Engineer: The target is a prolyl endopeptidase from an unclassified Psychrobacter, possibly just one domain of it: MKFRYARHTNNLDTIIDFYQKIIGLEKLGGFKDHNGYDGVFLGFPDQDWHMEFTYSADKANHHPDRDDLIVFYLDIEEEIKTVIERAKQADILPITSQNPYWNENGIELTDPDGFGVILTVNSLK

The starting binder is a nanobody, numbered sequentially along its chain: EVQLQASGGGLVQAGGSLRLSCAASGRLFLNAVEAWFRQAPGKEREFVTAINWLLDSTSYTDSVKGRFTISRDNAKNTVYLEMNSLKPEDTAVYYCATTRGYRRVGNLSVSDLDYWGQGTQVTVSS

Structure prediction before any mutation:
């Protein structure tokens, strides 16, 4: 089964910077002016999942709940620390998660559109 | 649960140095705060220093700033307290402690910590 997370954004470059340069996803491709949409694919070439972000003349109108989370499972804690250091250099500071489970088991960043992003280790294998 | 083993205490002359260790095992929490407290005879247990390794965040009580340094070896799950320029007033039983999850590293009280190790005695003679 393949999985795509698709979301509209009002600032494609800022979203790409967050997920590529801070989280560490790879740019897998993109498109311009496909029926009025610009888009990017982010993820890893060897994985059966990726994220798609789109931009168009019609603006996004997001109202994320504090418990609406994207969760990345990294291999080791040192990789999380590396992501957090990149986030700090971009003036993105971690926040306390609404769900206590994630305050114990992960660390939360907020992406440029206001969605929660959790980093954790793959202890659930 | 979390198991904490403090060590490295001893007798030292004023102006000397010691390094305390706190080895953690069992159920560890990624975003926990790890702290040192101390208790002198007849006094309440007081905050000394804390670290959150993941966030590179530290805090020190005023009386130890510039003399004590907290650090963590993540590979060994061990927190250290380097104590320099020791004074007789530093004589106490030193305790390590951790939280289940994130807390601010400053202004911690005894009730903010969820797990405690046994103490290690530090005695500073004049």
């Amino acid at each position: 089964m393949k999985f795509r997370y698709a979301r509209h954004t009002n600032n494609l470059d800022t979203i790409i910077d967050f997920y590529q340069k801070i989280i560490g996803l790879e740019k897998l491709g993109g498109f311009k002016d496909h029926n009025g949409y610009d888009g990017v694919f982010l993820g890893f070439p060897d994985q059966d999942w990726h994220m798609e972000f789109t931009y168009s003349a019609d603006k996004a109108n997001h109202h994320p709940d504090r418990d609406d989370l994207i969760v990345f499972y990294l291999d080791i804690e040192e990789e999380i620390k590396t992501v957090i250091e990149r986030a700090k250099q971009a003036d993105i500071l971690p926040i306390t998660s609404q769900n206590p489970y994630w305050n114990e088991n992960g660390i939360e960043l907020t992406d440029p559109d206001g969605f929660g992003v959790i980093l954790t280790v793959n202890s659930l294998k | 649960e979390v198991q904490l083993q403090a060590s490295g205490g001893g007798l030292v002359q004023a102006g000397g140095s010691l390094r305390l260790s706190c080895a953690a095992s069992g159920r560890l929490f990624l975003n926990a705060v790890e702290a040192w407290f101390r208790q002198a005879p007849g006094k309440e247990r007081e905050f000394v220093t804390a670290i959150n390794w993941l966030l590179d965040s530290t805090s020190y009580t005023d009386s130890v700033k510039g003399r004590f340094t907290i650090s963590r070896d993540n590979a060994k799950n061990t927190v250290y307290l380097e104590m320099n320029s020791l004074k007789p007033e530093d004589t106490a039983v030193y305790y390590c402690a951790t939280t289940r999850g994130y807390r601010r590293v400053g202004n911690l009280s005894v009730s903010d910590l969820d797990y405690w190790g046994q103490g290690t005695q530090v005695t500073v003679s004049s």

What is the site like?

Analyst: The target presents a helical stretch where Ile80 and Ile84 lie among charged residues: Glu77, Glu78, Lys81, Glu85 and Lys88. Nearby are helical Asn103 to Asn105, Gly106 in a loop, Ile107 on a strand, and a loop from Leu93 to Thr96. All structures and binding outcomes here are predicted, not measured. Each trial is compared with the reference, the best design so far.

Engineer: What does Gly101Arg do in CDR3?

Analyst: The modelled interaction gets much weaker. The glycine only grazes the target's Asn103 and Glu104, and with arginine no reliable pose emerges. Despite the nearby negative charge, there may be no room for a long side chain.

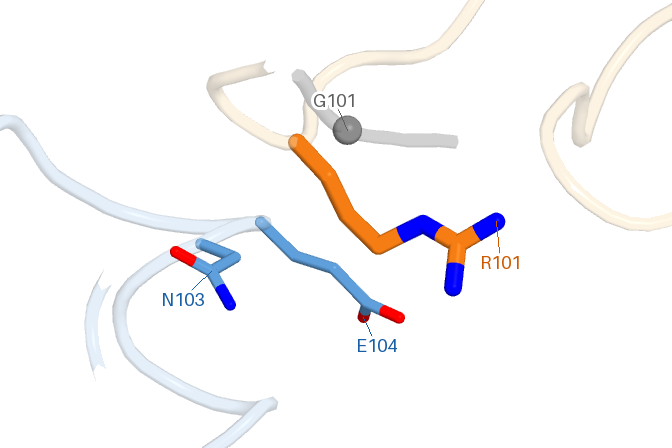
Gly101Arg near the target's Asn103 and Glu104, with the old side chain gray, the new one orange and target residues blue. Each close-up shows one of several predicted models, with close polar atoms joined by dashes; the text counts only contacts that most of the models share.

Engineer: And Leu55Gln, in CDR2?

Analyst: The modelled interface deteriorates sharply. Leucine rests against the target's Ile107, while its backbone hydrogen-bonds to Lys88. The glutamine variant has no dependable placement, perhaps because a polar amide suits that greasy surface poorly.

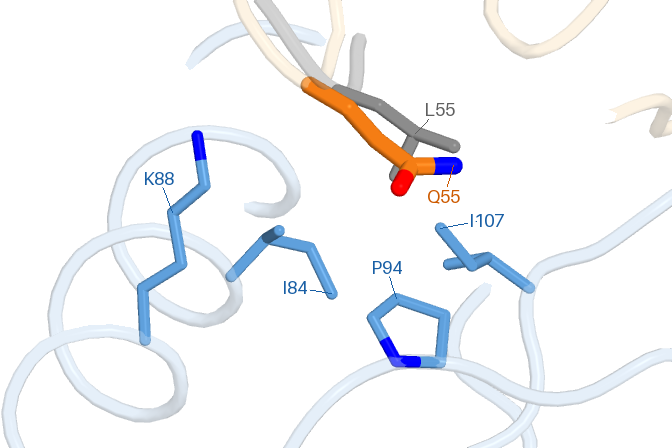
Leu55Gln with the target's Ile84, Lys88, Pro94 and Ile107.

Engineer: How about Arg27Asn, in CDR1?

Analyst: It makes the modelled interaction far weaker. Arginine hydrogen-bonds to the target's Asn105, whereas the variant's pose is uncertain. Asparagine can form hydrogen bonds too, but may lack the necessary reach or charge.

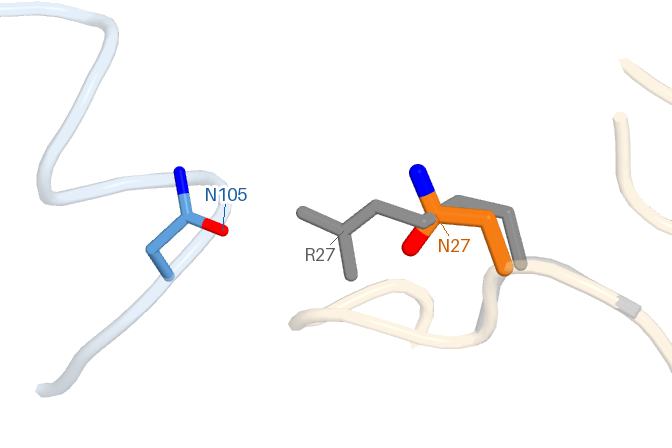
Arg27Asn laid onto the earlier design's pose, beside the target's Asn105.

Engineer: What comes of Leu30Ile, also in CDR1?

Analyst: The modelled interface improves, and this becomes the reference. Isoleucine keeps leucine's contacts with the target's Glu77 and Ile80 but leaves Gly106. The binder's Phe29 moves from the target's Glu104 to Ile80, Asn105 and Gly106, while binder Trp53 loses the target's Glu77 and Glu78. The benefit may come from this repacking.

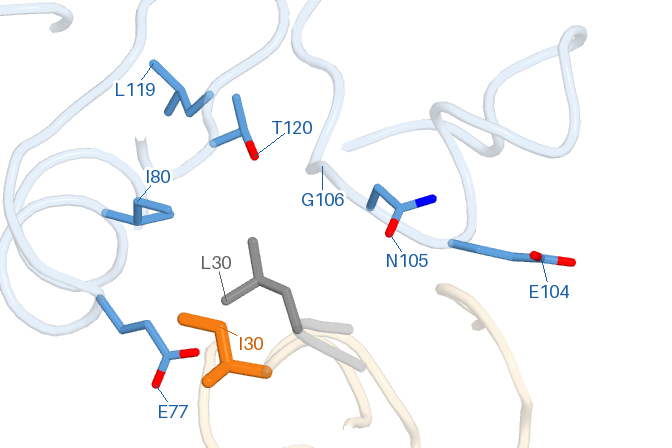
Leu30Ile amid target residues including Glu77, Ile80, Asn105 and Gly106.

Engineer: Suppose Leu54Phe in CDR2 is paired with Gly101Leu.

Analyst: Together they leave the modelled interaction much weaker, without a trustworthy pose. The binder's Leu54 had nestled against the target's Ile80, Lys81, Ile84 and Ile107. Both edits add bulk, so crowding is plausible, but neither can be singled out.

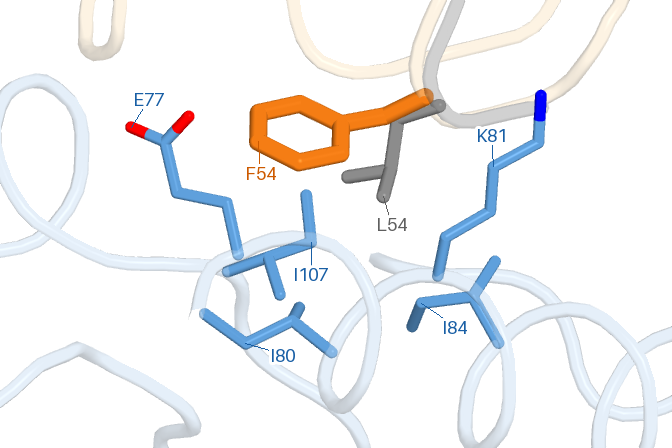
Leu54Phe laid onto the earlier design's pose, near the target's Ile80, Lys81, Ile84 and Ile107.

Engineer: And Ile30Phe with Leu55Ile?

Analyst: The modelled interaction gets much stronger, and both edits enter the reference. Phenylalanine retains the target's Glu77 and Ile80 and extends to Asn105 and Gly106, as a broad ring can. Binder position 55 trades contact with the target's Pro94 and its backbone bond to Lys88 for hydrophobic packing against Ile84. The binder's Phe29 and Trp53 return to their starting partners. This trial alone cannot divide the credit.

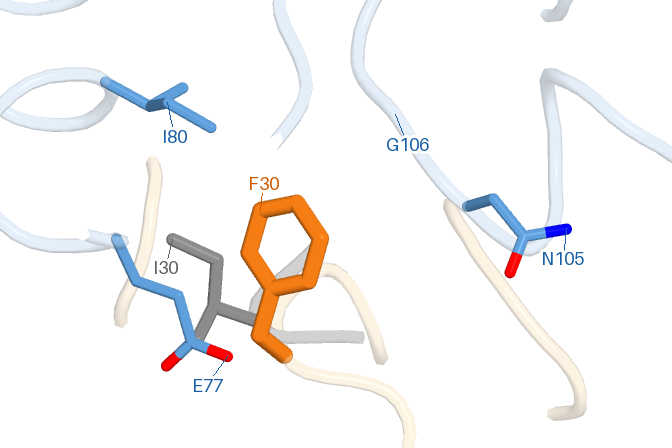
Ile30Phe with the target's Glu77, Ile80, Asn105 and Gly106.

Engineer: What happens with Leu54Val?

Analyst: The modelled interface deteriorates badly. Leucine lies against the target's Ile80, Lys81 and Ile107, while valine merely brushes Lys81 and Ile84. The binder's Arg27 also loses its hydrogen bond, and Trp53 some packing. Valine seems too short to fill this hydrophobic patch.

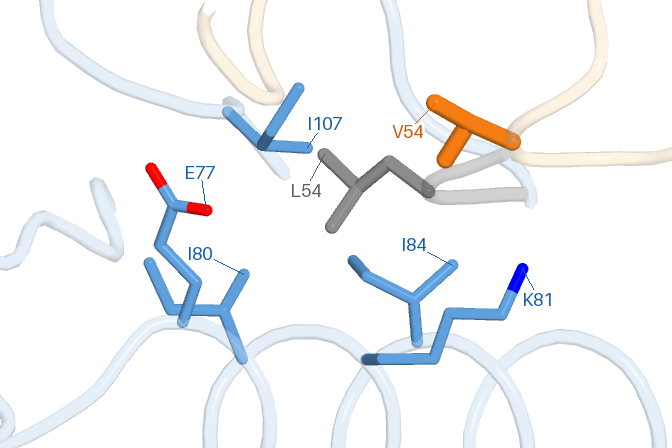
Leu54Val near the target's Ile80, Lys81, Ile84 and Ile107.

Engineer: What about Arg27Met?

Analyst: The modelled interaction becomes far weaker. In this reference, arginine forms a salt bridge with the target's Glu104 besides bonding to Asn105. Methionine holds no lasting contact, the pose shifts, and the binder's Asn31 loses its hydrogen bonds. Taken with asparagine, this suggests that neither length nor polarity alone replaces arginine.

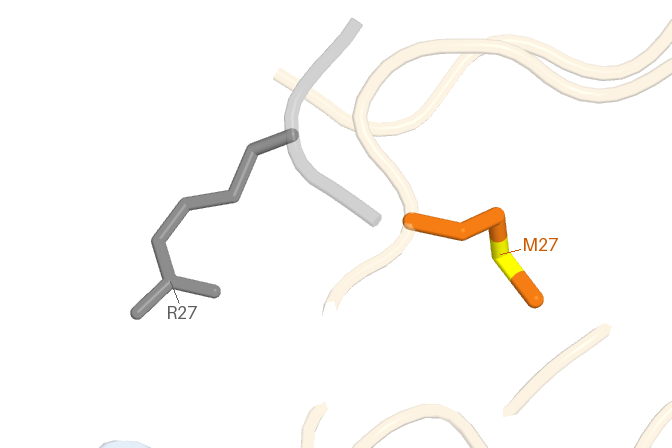
Arg27Met with the old binder laid onto the new pose, and no target residue close enough to draw.

Engineer: How does Gly101Lys fare?

Analyst: The modelled interface deteriorates severely. Glycine's light touch on the target's Asn103 and Glu104 gives way to an unreliable pose. As with arginine, bulk may be the trouble, or the loop may need glycine's backbone freedom.

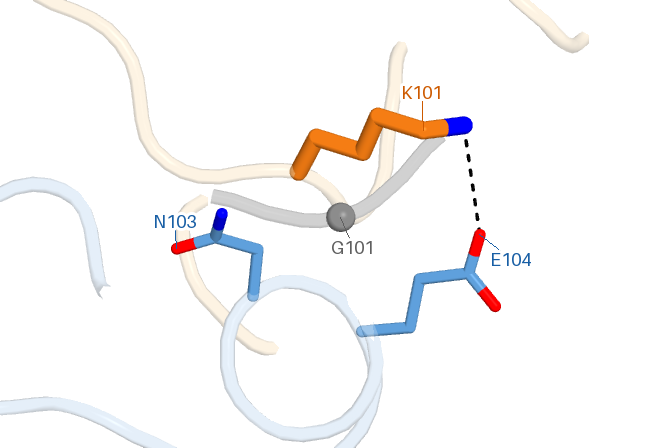
Gly101Lys beside the target's Asn103 and Glu104.

Engineer: And Phe29Tyr, in CDR1?

Analyst: The modelled interaction is essentially unchanged, so the reference keeps phenylalanine. Either ring leans on the target's Glu104, and the added hydroxyl brings no apparent advantage.

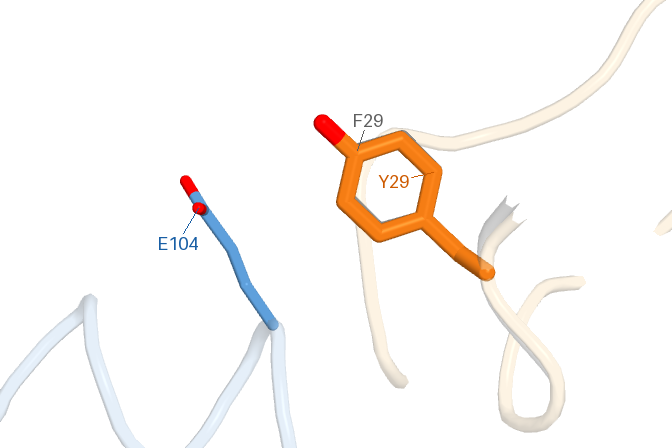
Phe29Tyr against the target's Glu104.

Engineer: What does Asp56Thr do in CDR2?

Analyst: The modelled interface holds about level, and aspartate stays. It forms a salt bridge with the target's Lys81 but sits near the like-charged Glu85. Threonine hydrogen-bonds to both, and its backbone to Lys88. These bonds and the relief from repulsion probably offset the lost bridge.

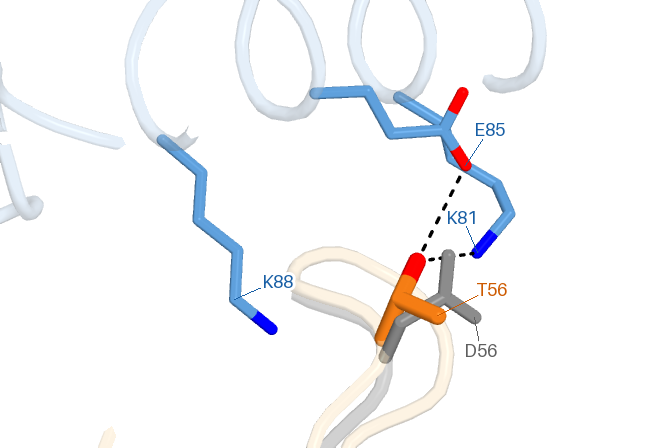
Asp56Thr with the target's Lys81, Glu85 and Lys88.

Engineer: How about Asn31His, in CDR1?

Analyst: The modelled interaction gets considerably weaker. Asparagine hydrogen-bonds to the target's backbone at Asn103 and Gly106. Histidine finds no stable partner, and the binder shifts, its Arg27 and Phe29 losing contacts. The ring probably cannot match the compact amide's geometry.

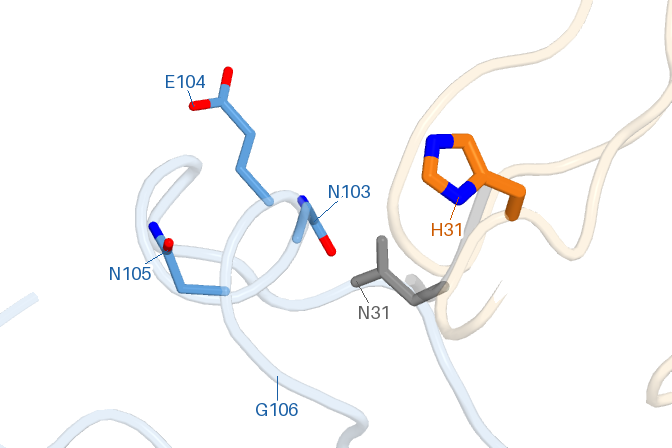
Asn31His beside the target's Asn103 through Gly106.

Engineer: And Tyr102Gln, in CDR3?

Analyst: The modelled interface deteriorates greatly. Tyrosine spreads across the target's Pro94, Ile95, Thr96 and Ile107 and hydrogen-bonds through its backbone to Asn103. Glutamine keeps only the backbone-to-backbone bond, so the ring's coverage of this largely nonpolar surface appears important.

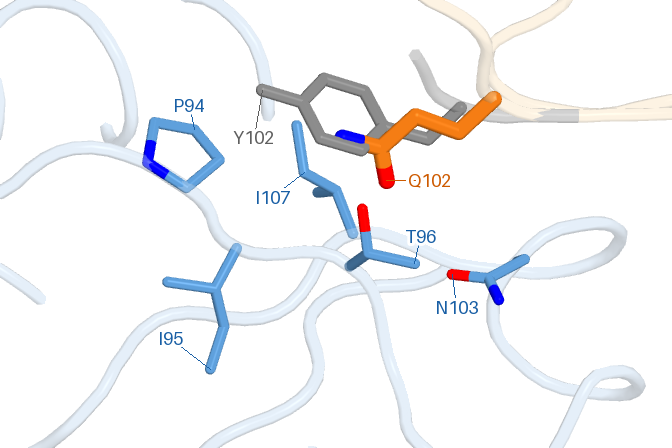
Tyr102Gln with the target's Pro94, Ile95, Thr96, Asn103 and Ile107.

Engineer: What follows from Asn31Tyr?

Analyst: A much weaker modelled interaction. The bonds to the target's backbone vanish, tyrosine just skims Glu104, and the binder changes pose. Like histidine, it seems too bulky for asparagine's place.

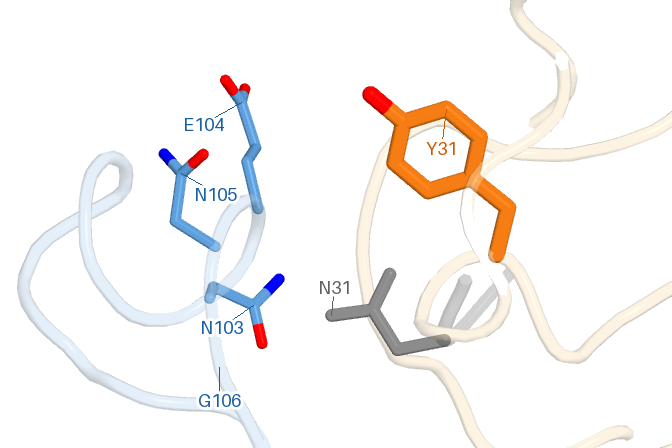
Asn31Tyr beside the target's Asn103 through Gly106.

Engineer: What about Phe30Leu?

Analyst: The modelled interface deteriorates steeply. Leucine keeps the target's Glu77 but loses Ile80, Asn105 and Gly106, and hydrogen bonds gained elsewhere do not compensate. Because the binder's Ile55 remains, this isolates the value of Phe30 over leucine, probably its wider coverage.

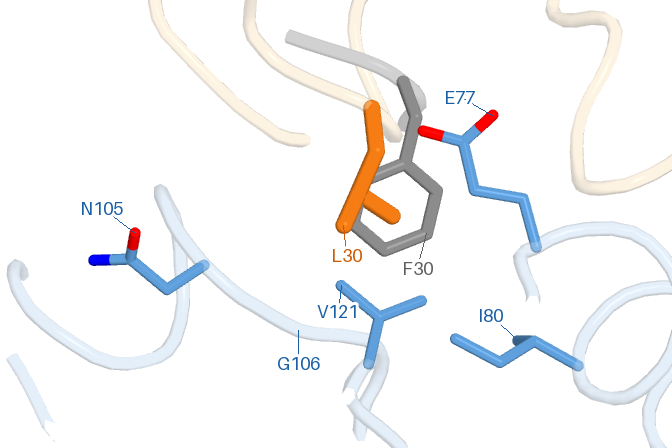
Phe30Leu near the target's Glu77, Ile80, Asn105 and Gly106.

Engineer: And Phe30Ala together with Trp53Gln in CDR2?

Analyst: The modelled interaction is far weaker, with no credible pose. Phenylalanine's packing is removed along with the tryptophan that lay against the target's Glu77, Glu78 and Lys81. Losing so much aromatic surface is a likely cause, though each edit's share is unknown.

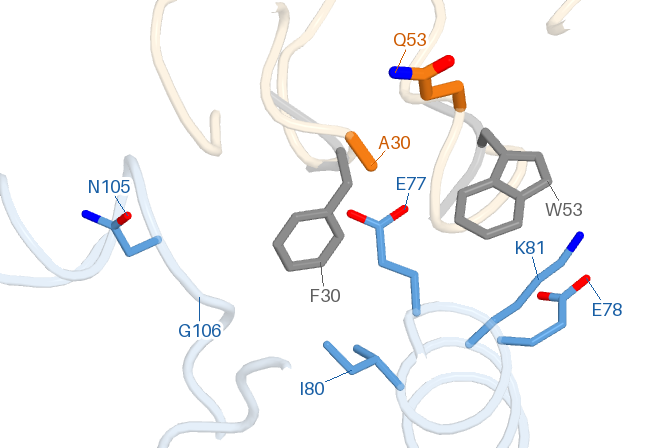
Phe30Ala and Trp53Gln with target residues including Glu77, Glu78, Ile80 and Lys81.

Engineer: Which design comes out best?

Analyst: The one carrying Leu30Phe and Leu55Ile relative to the start. Its modelled interaction is much stronger, and its predicted interface is confident: EVQLQASGGGLVQAGGSLRLSCAASGRLFFNAVEAWFRQAPGKEREFVTAINWLIDSTSYTDSVKGRFTISRDNAKNTVYLEMNSLKPEDTAVYYCATTRGYRRVGNLSVSDLDYWGQGTQVTVSS

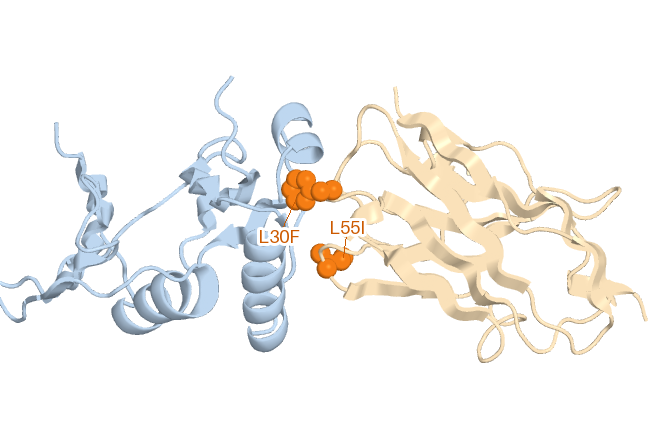
The final complex, with the target pale blue, the binder pale orange and side chains that differ from the start as orange spheres.

Engineer: So what does this target want from a binder?

Analyst: The predictions favor broad packing supported by well-placed polar groups. On the binder, that means Phe30 over the target's Ile80 and Gly106, Leu54 against Ile80 and Ile107, and Tyr102 along the Pro94 loop. They favor Arg27 reaching the target's Glu104 and Asn105, a compact Asn31 bonding to its backbone, and glycine at binder position 101.

A hydrophobic side chain looks preferable at binder position 55, though isoleucine's own benefit is never isolated, and neither is Trp53's. Position 29 tolerates tyrosine, and 56 threonine. The predictions argue against rings at 31, long side chains at 101, uncharged replacements at 27, and smaller side chains at 30, 54 or 102.